User: The target is a TetR transcriptional regulator from Ligilactobacillus.

Target sequence: MDEQKNKDRIMQVAIELFQEKGPKFTMDELASALKMSKKTLYVYFTDKEDLFHHAVDHIFDSITDAKSKIITDETIELRERIIETLQVLPSQYRHVDFRQLYMLKDKYPRVYEHLSKRLESNWETTIELLEKGQREHVLRDFSIPVFKTIYESTLEHFFERDVLKANHISYPDALREVVEIIMNGISE

Starting minibinder: SNMHLAGQQLFASAFALGLLALWLKDRANDIRDDGGDEDEAEELEEDAEELEKMNENFLELHQ

Predicted complex (target, then binder):
Amino acid sequence: MDEQKNKDRIMQVAIELFQEKGPKFTMDELASALKMSKKTLYVYFTDKEDLFHHAVDHIFDSITDAKSKIITDETIELRERIIETLQVLPSQYRHVDFRQLYMLKDKYPRVYEHLSKRLESNWETTIELLEKGQREHVLRDFSIPVFKTIYESTLEHFFERDVLKANHISYPDALREVVEIIMNGISE
Amino acid sequence: SNMHLAGQQLFASAFALGLLALWLKDRANDIRDDGGDEDEAEELEEDAEELEKMNENFLELHQ
């Protein structure tokens, strides 16, 4: 019995239930879908922080893997690789103080720390891809620090204001629009 | 469809917070079923309710 393989399977089934039913499924329903008793399920996850850490890592590792595959896939044109990479959320969620997060920080500081860490974005590989786009003349010559400032400030403004909600625009769709506007301005 | 690495991050946050909330509620029920400390069970339920409020905020941004 591979403990890690079983934890991964538990998380995958939990994700599927969450996608189907949202937050309304129960631990009993998860155990039933896995064909496990609830007691057996808790043997794998006896500590709530371990459960949270594994859930966060499982999903965010999948997101990181998807980003890495896009960046390194040379069958995708460089311009398109840049577009897809820029749609990863930046770390603005850490800087927009959800007042509802203060309970998490105070009562579950390790949970808060872990979630905040995984919500951070890593600009390093994205900057390298932008520089490659400039060298290959896929992108115009522009200031990457200015671009980063515009991009991050715009997304922070959307998060701090109700403009998206007031206009019935989802944050992922707004991000797509911002990336399209910027890429049309900087492409050769 | 594909796009939505940002949407995936919002979904991941909502899922992780939601799962923790469900775990806390189930734990509170176990404490009560075993005749345990009602104050402890109530604290776990309050924590779960706060996590559910955060989860709703993430889902609104994701929609």

All structures and binding effects here are computed predictions, not experimental measurements.

What does the binder mutation Ala16Trp do?

Model: Ala16Trp is predicted to impair binding. The alanine, on the binder's first helix, rests against target Phe52, whereas the tryptophan variant cannot be placed reliably on the target. The large ring probably lacks room there.

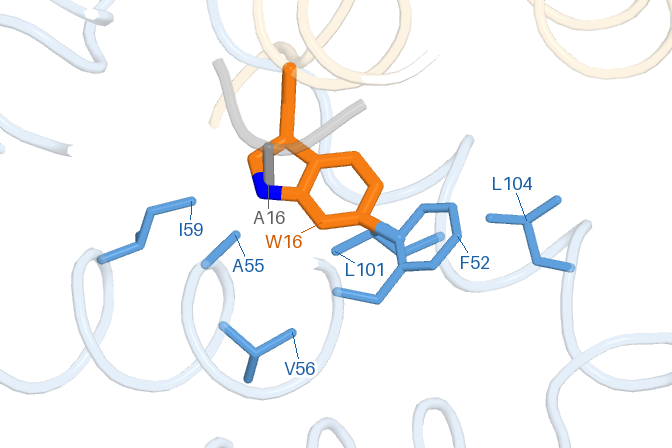
Ala16Trp near target Phe52 and Val56, with the old side chain gray, the new one orange and target residues blue. Only one of the repeated predictions is pictured each time, with dashes for its possible hydrogen bonds; the text counts only contacts that most of the models share.

User: What about Leu20Ile, a turn further along?

Model: The predicted effect is negative. Leucine lies against target Lys48 and Phe52, and isoleucine yields no dependable model of the complex. Since their sizes match, branching nearer the backbone may be the difficulty.

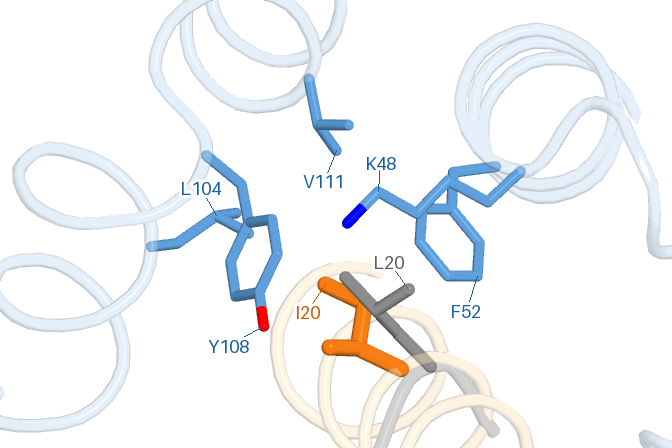
Leu20Ile beside target Lys48, Phe52 and Tyr108.

User: And Asp26Met with Phe58Trp?

Model: This variant is a poorer predicted binder. Binder Asp26 forms a salt bridge with target Lys38 and a hydrogen bond with Tyr42, while binder Phe58, on the second helix, meets target Tyr93. Methionine cannot replace those polar bonds, but the variant's placement is uncertain and either mutation could be responsible.

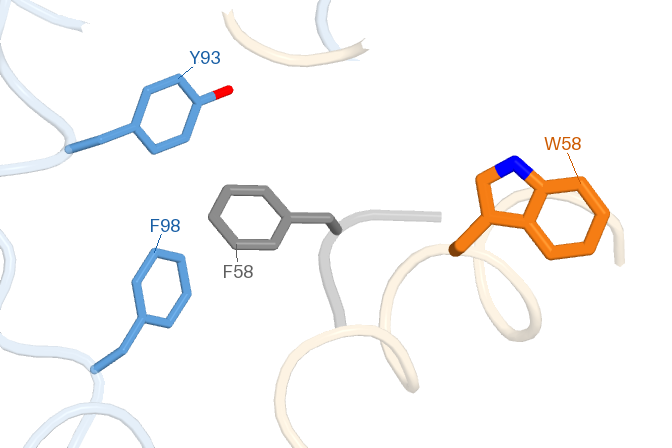
Phe58Trp overlaid on the earlier design's pose, with target Tyr93 and Phe98.

User: How does Ser13Ile fare?

Model: It is predicted to bind far more tightly and replaces the starting design as the current lead. The small, polar serine on the first helix hardly reaches target Phe60, Leu115 and Leu119. Isoleucine settles against both leucines, probably filling a hydrophobic gap. Nearby, binder Gln9, Phe11 and Ala14 gain contacts with target Val88, Ile59 and Phe18, respectively.

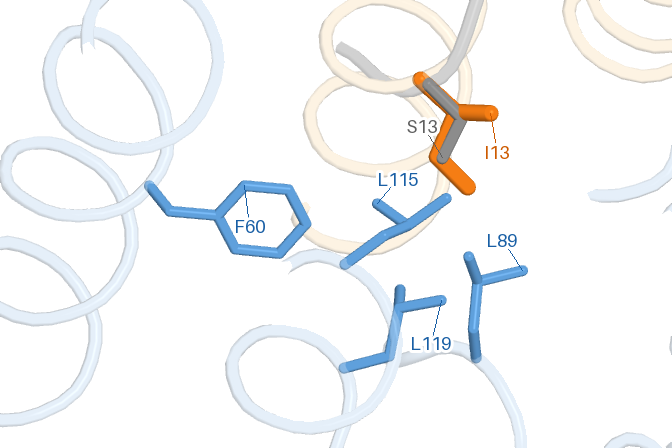
Ser13Ile among target Phe60, Leu115 and Leu119.

User: What does Glu43Arg do to that lead?

Model: Predicted binding is about the same, so the mutation is not kept. The second helix loses this glutamate's salt bridge to target Lys107, and arginine finds no lasting partner. That bridge appears dispensable.

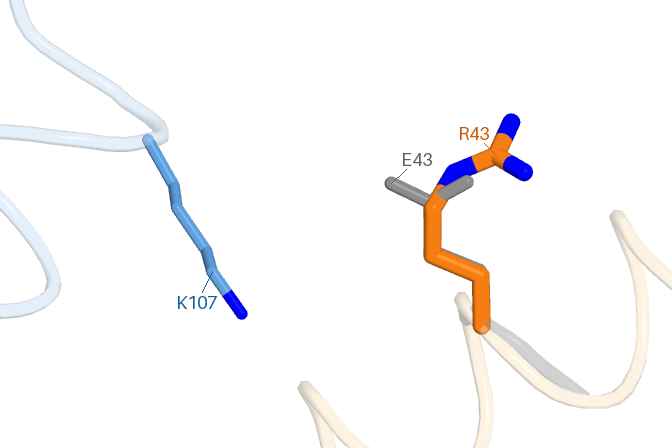
Glu43Arg beside target Lys107.

User: What happens with Gln9Val and Leu61Asp?

Model: The variant is expected to be a much weaker binder. Valine still touches target Phe60 and Ile63, but loses glutamine's reach to Val88 and Leu89, including a hydrogen bond to the Leu89 backbone. Aspartate gives up leucine's contacts with target Phe159 and Tyr171, along with a backbone hydrogen bond to the latter. Either loss could matter.

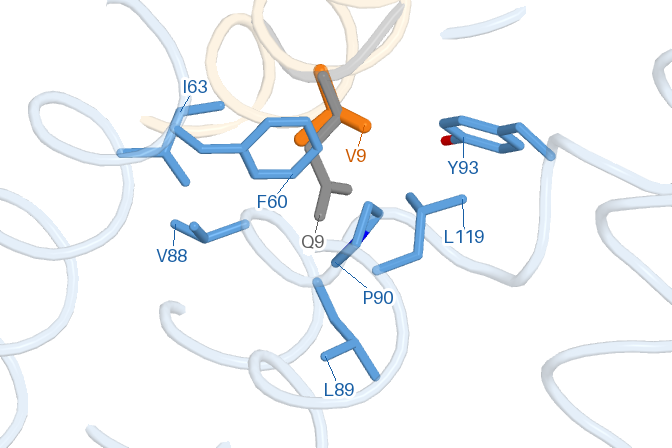
Gln9Val with target Phe60, Ile63, Val88 and Leu89.

User: And Ala16Val with Leu22Ala?

Model: This pair is predicted to improve binding, and both join the current lead. Binder position 16 trades target Phe52 for Val56, while the alanine at 22 keeps target Phe25 and Met27 and adds Thr26. Modest growth at one site and trimming at the other may seat the first helix better, though neither is assessed alone.

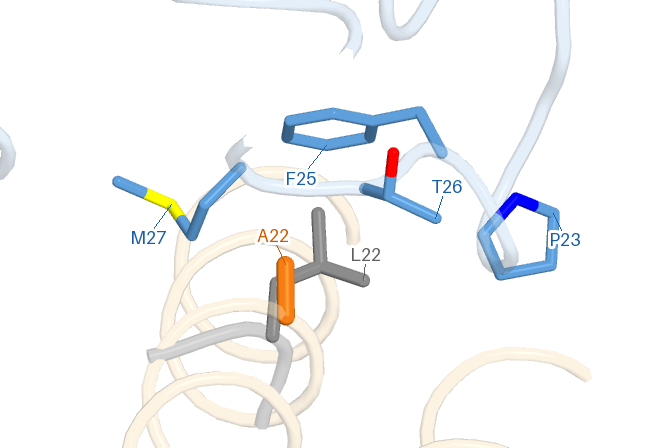
Leu22Ala beside target Phe25, Thr26 and Met27.

User: What comes of Gly18Leu with Glu52Asp?

Model: The predicted effect is strongly negative. Glycine only grazes target Phe18, Pro23 and Phe25, whereas leucine presses against them. The shorter aspartate loses glutamate's contact with target Lys24. Farther off, binder Gln9 loses target Ile63, so the leucine may wedge the helix away, but its share of the damage is unknown.

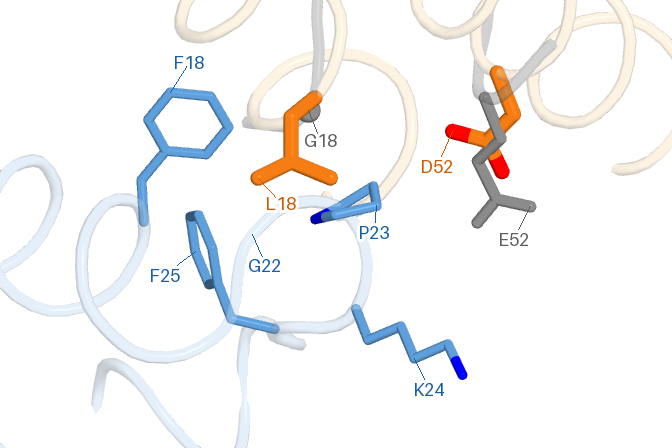
Gly18Leu and Glu52Asp near target Phe18, Pro23, Lys24 and Phe25.

User: How about His62Ala?

Model: Predicted binding is essentially unchanged, and the current lead stands. This histidine near the binder's end only brushes target Pro172, so little seems lost when alanine makes no persistent contact.

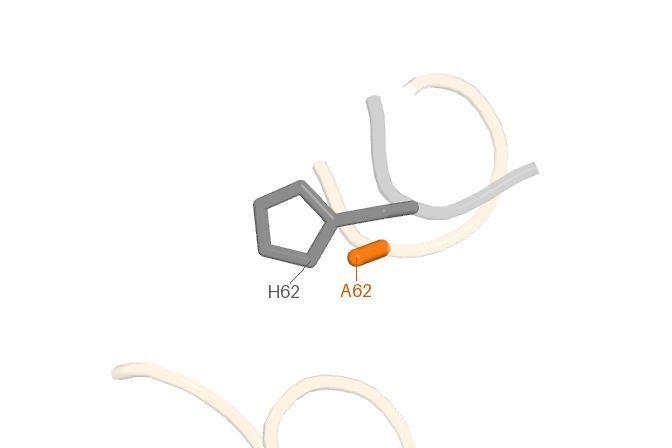
His62Ala, with no target residue close enough to draw.

User: What about His4Ser with Asn55Ala?

Model: This is a better predicted binder and becomes the current lead. Histidine, in the binder's opening loop, hydrogen-bonds to target Gln87 and Arg176, while serine merely skims Gln87 and Pro172. Alanine keeps asparagine's contact with target Pro23 but loses Phe18. These losses do not explain the gain. Smaller side chains may let neighbours settle, since binder Leu5 gains target Ala66 and Ile70, and binder Glu56 gains target Pro23.

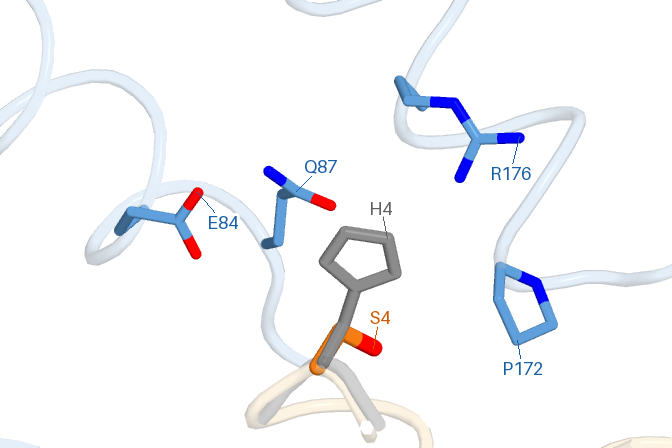
His4Ser near target Gln87, Pro172 and Arg176.

User: And a step combining Leu5Tyr and Leu61Phe?

Model: That variant is predicted to bind more weakly. Tyrosine hydrogen-bonds to target Lys67 but loses leucine's contacts with Ala66 and Ile70. Phenylalanine leans on target Tyr171, which binder Leu61 scarcely reaches in this lead. Hydrogen bonds to the backbone of target Gln87 and Leu89 also vanish, suggesting that added bulk disturbs this end of the interface.

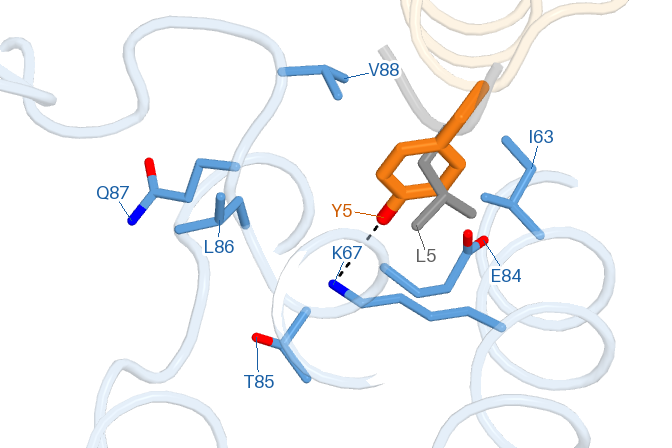
Leu5Tyr with target Ile63, Lys67 and Val88.

User: What do Phe15Ile and Leu51Phe do?

Model: Together they are predicted to impair binding. Isoleucine retains target Ile15, Phe18 and Ile59 but loses Ala14, while the new phenylalanine adds target Leu104 and Tyr108 to Met103. Meanwhile, binder Phe11 loses target Ile15 and Ile59, and binder Asp47 loses its hydrogen bond to target Tyr108. The losses seem to outweigh the extra packing.

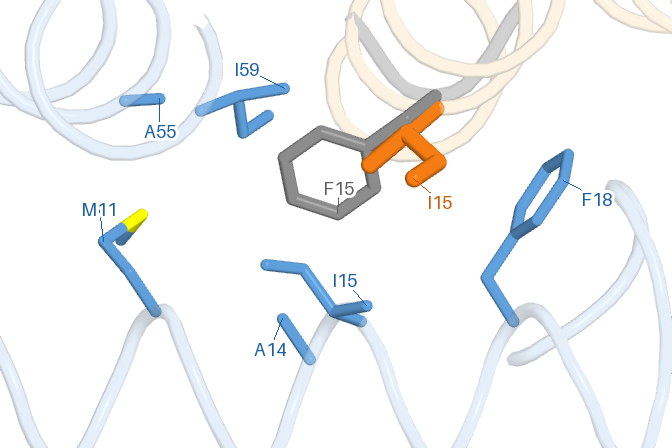
Phe15Ile among target Ala14, Ile15, Phe18 and Ile59.

User: How does Leu17Ile compare?

Model: The predicted effect is neutral, so leucine stays. It nestles against target Leu101 and Leu104, which isoleucine touches only lightly. Looser packing seems tolerable here.

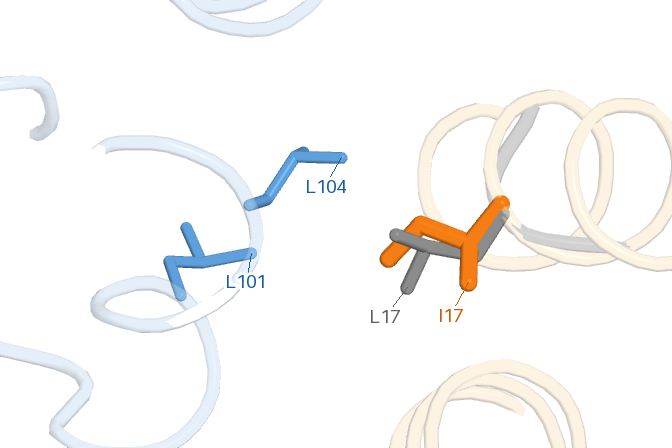
Leu17Ile beside target Leu101 and Leu104.

User: And Gln8Lys with Glu60Met?

Model: The variant is expected to bind about as well, and neither mutation is kept. Lysine preserves glutamine's contact with target Ile63 and adds Ala66. Glutamate is only marginally in reach of target Lys165, and methionine has no regular partner, so both positions look peripheral.

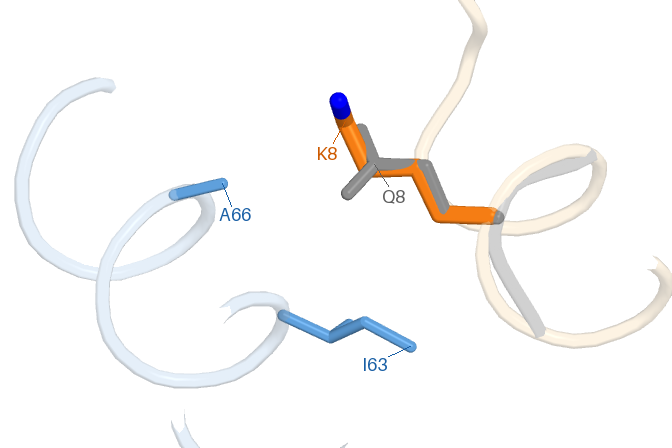
Gln8Lys near target Ile63 and Ala66.

User: What does Leu19Val do?

Model: It leaves predicted binding much as it is and is not carried forward. Both side chains meet target Phe25 and Phe52, so a smaller hydrophobic residue apparently suffices.

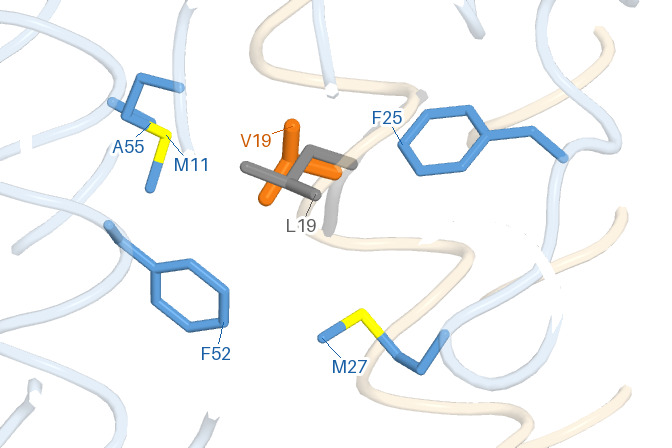
Leu19Val with target Phe25 and Phe52.

User: What about Trp23Glu?

Model: No clear change in binding is predicted, and tryptophan remains. Its ring spans target Tyr42, Lys48, Leu51 and Phe52. Glutamate keeps only Lys48 and Phe52, but a new salt bridge to that lysine may offset the lost packing.

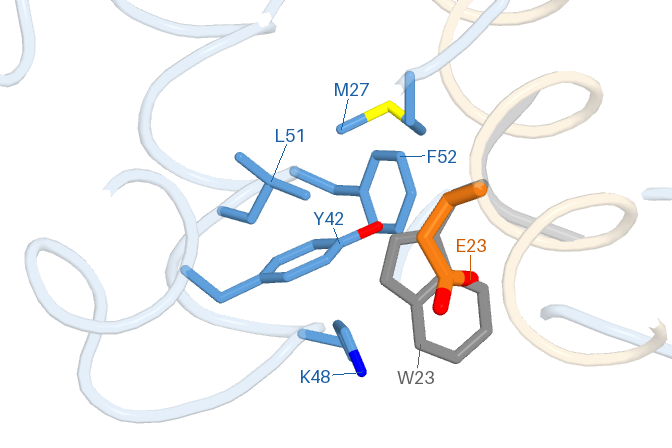
Trp23Glu among target Tyr42, Lys48, Leu51 and Phe52.

User: And Gln8Met?

Model: Its predicted effect is neutral, leaving the current lead in place. Like lysine, methionine reaches target Ala66 as well as Ile63, with no evident benefit.

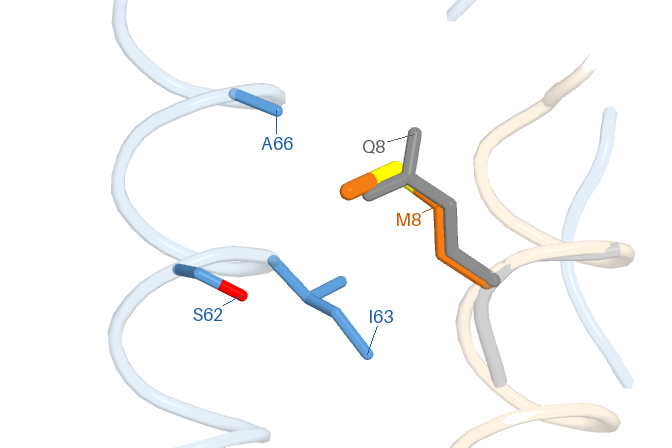
Gln8Met beside target Ser62, Ile63 and Ala66.

User: Which design ranks highest, and what does this target want?

Model: The best design carries His4Ser, Ser13Ile, Ala16Val, Leu22Ala and Asn55Ala. It is predicted to bind far more tightly than the start, with a confidently modelled interface.

Its sequence: SNMSLAGQQLFAIAFVLGLLAAWLKDRANDIRDDGGDEDEAEELEEDAEELEKMAENFLELHQ

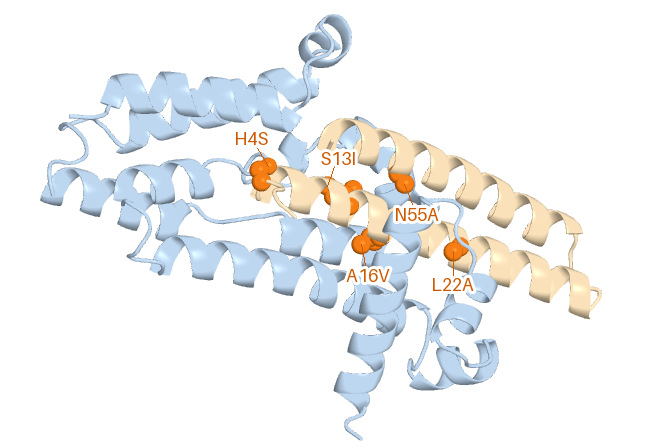
The whole complex, with the target pale blue, the binder pale orange and side chains that differ from the start as orange spheres.

The predictions favor a first helix with a closely fitted hydrophobic face. The clearest case is binder Ile13 against target Leu115 and Leu119. Binder Phe11 and Phe15 cover target Ile15, Phe18 and Ile59, and binder Leu20, preferred over isoleucine, meets target Phe52 and Tyr108. On the evidence of paired mutations, the binder also does well with leucine at 5, valine at 16, glycine at 18 and small residues at 4, 22 and 55.

The polar links that look worth keeping join binder Gln9 to the target Leu89 backbone, binder Asp26 to target Lys38 and Tyr42, and binder Asp47 to target Lys107 and Tyr108. Binder positions 8, 17, 19, 23, 43, 60 and 62 tolerate the substitutions tried.

The predictions argue against tryptophan at binder position 16 and, less certainly because the mutations come in pairs, against bulk at 18, a short nonpolar residue at 9 and a negative charge at 61.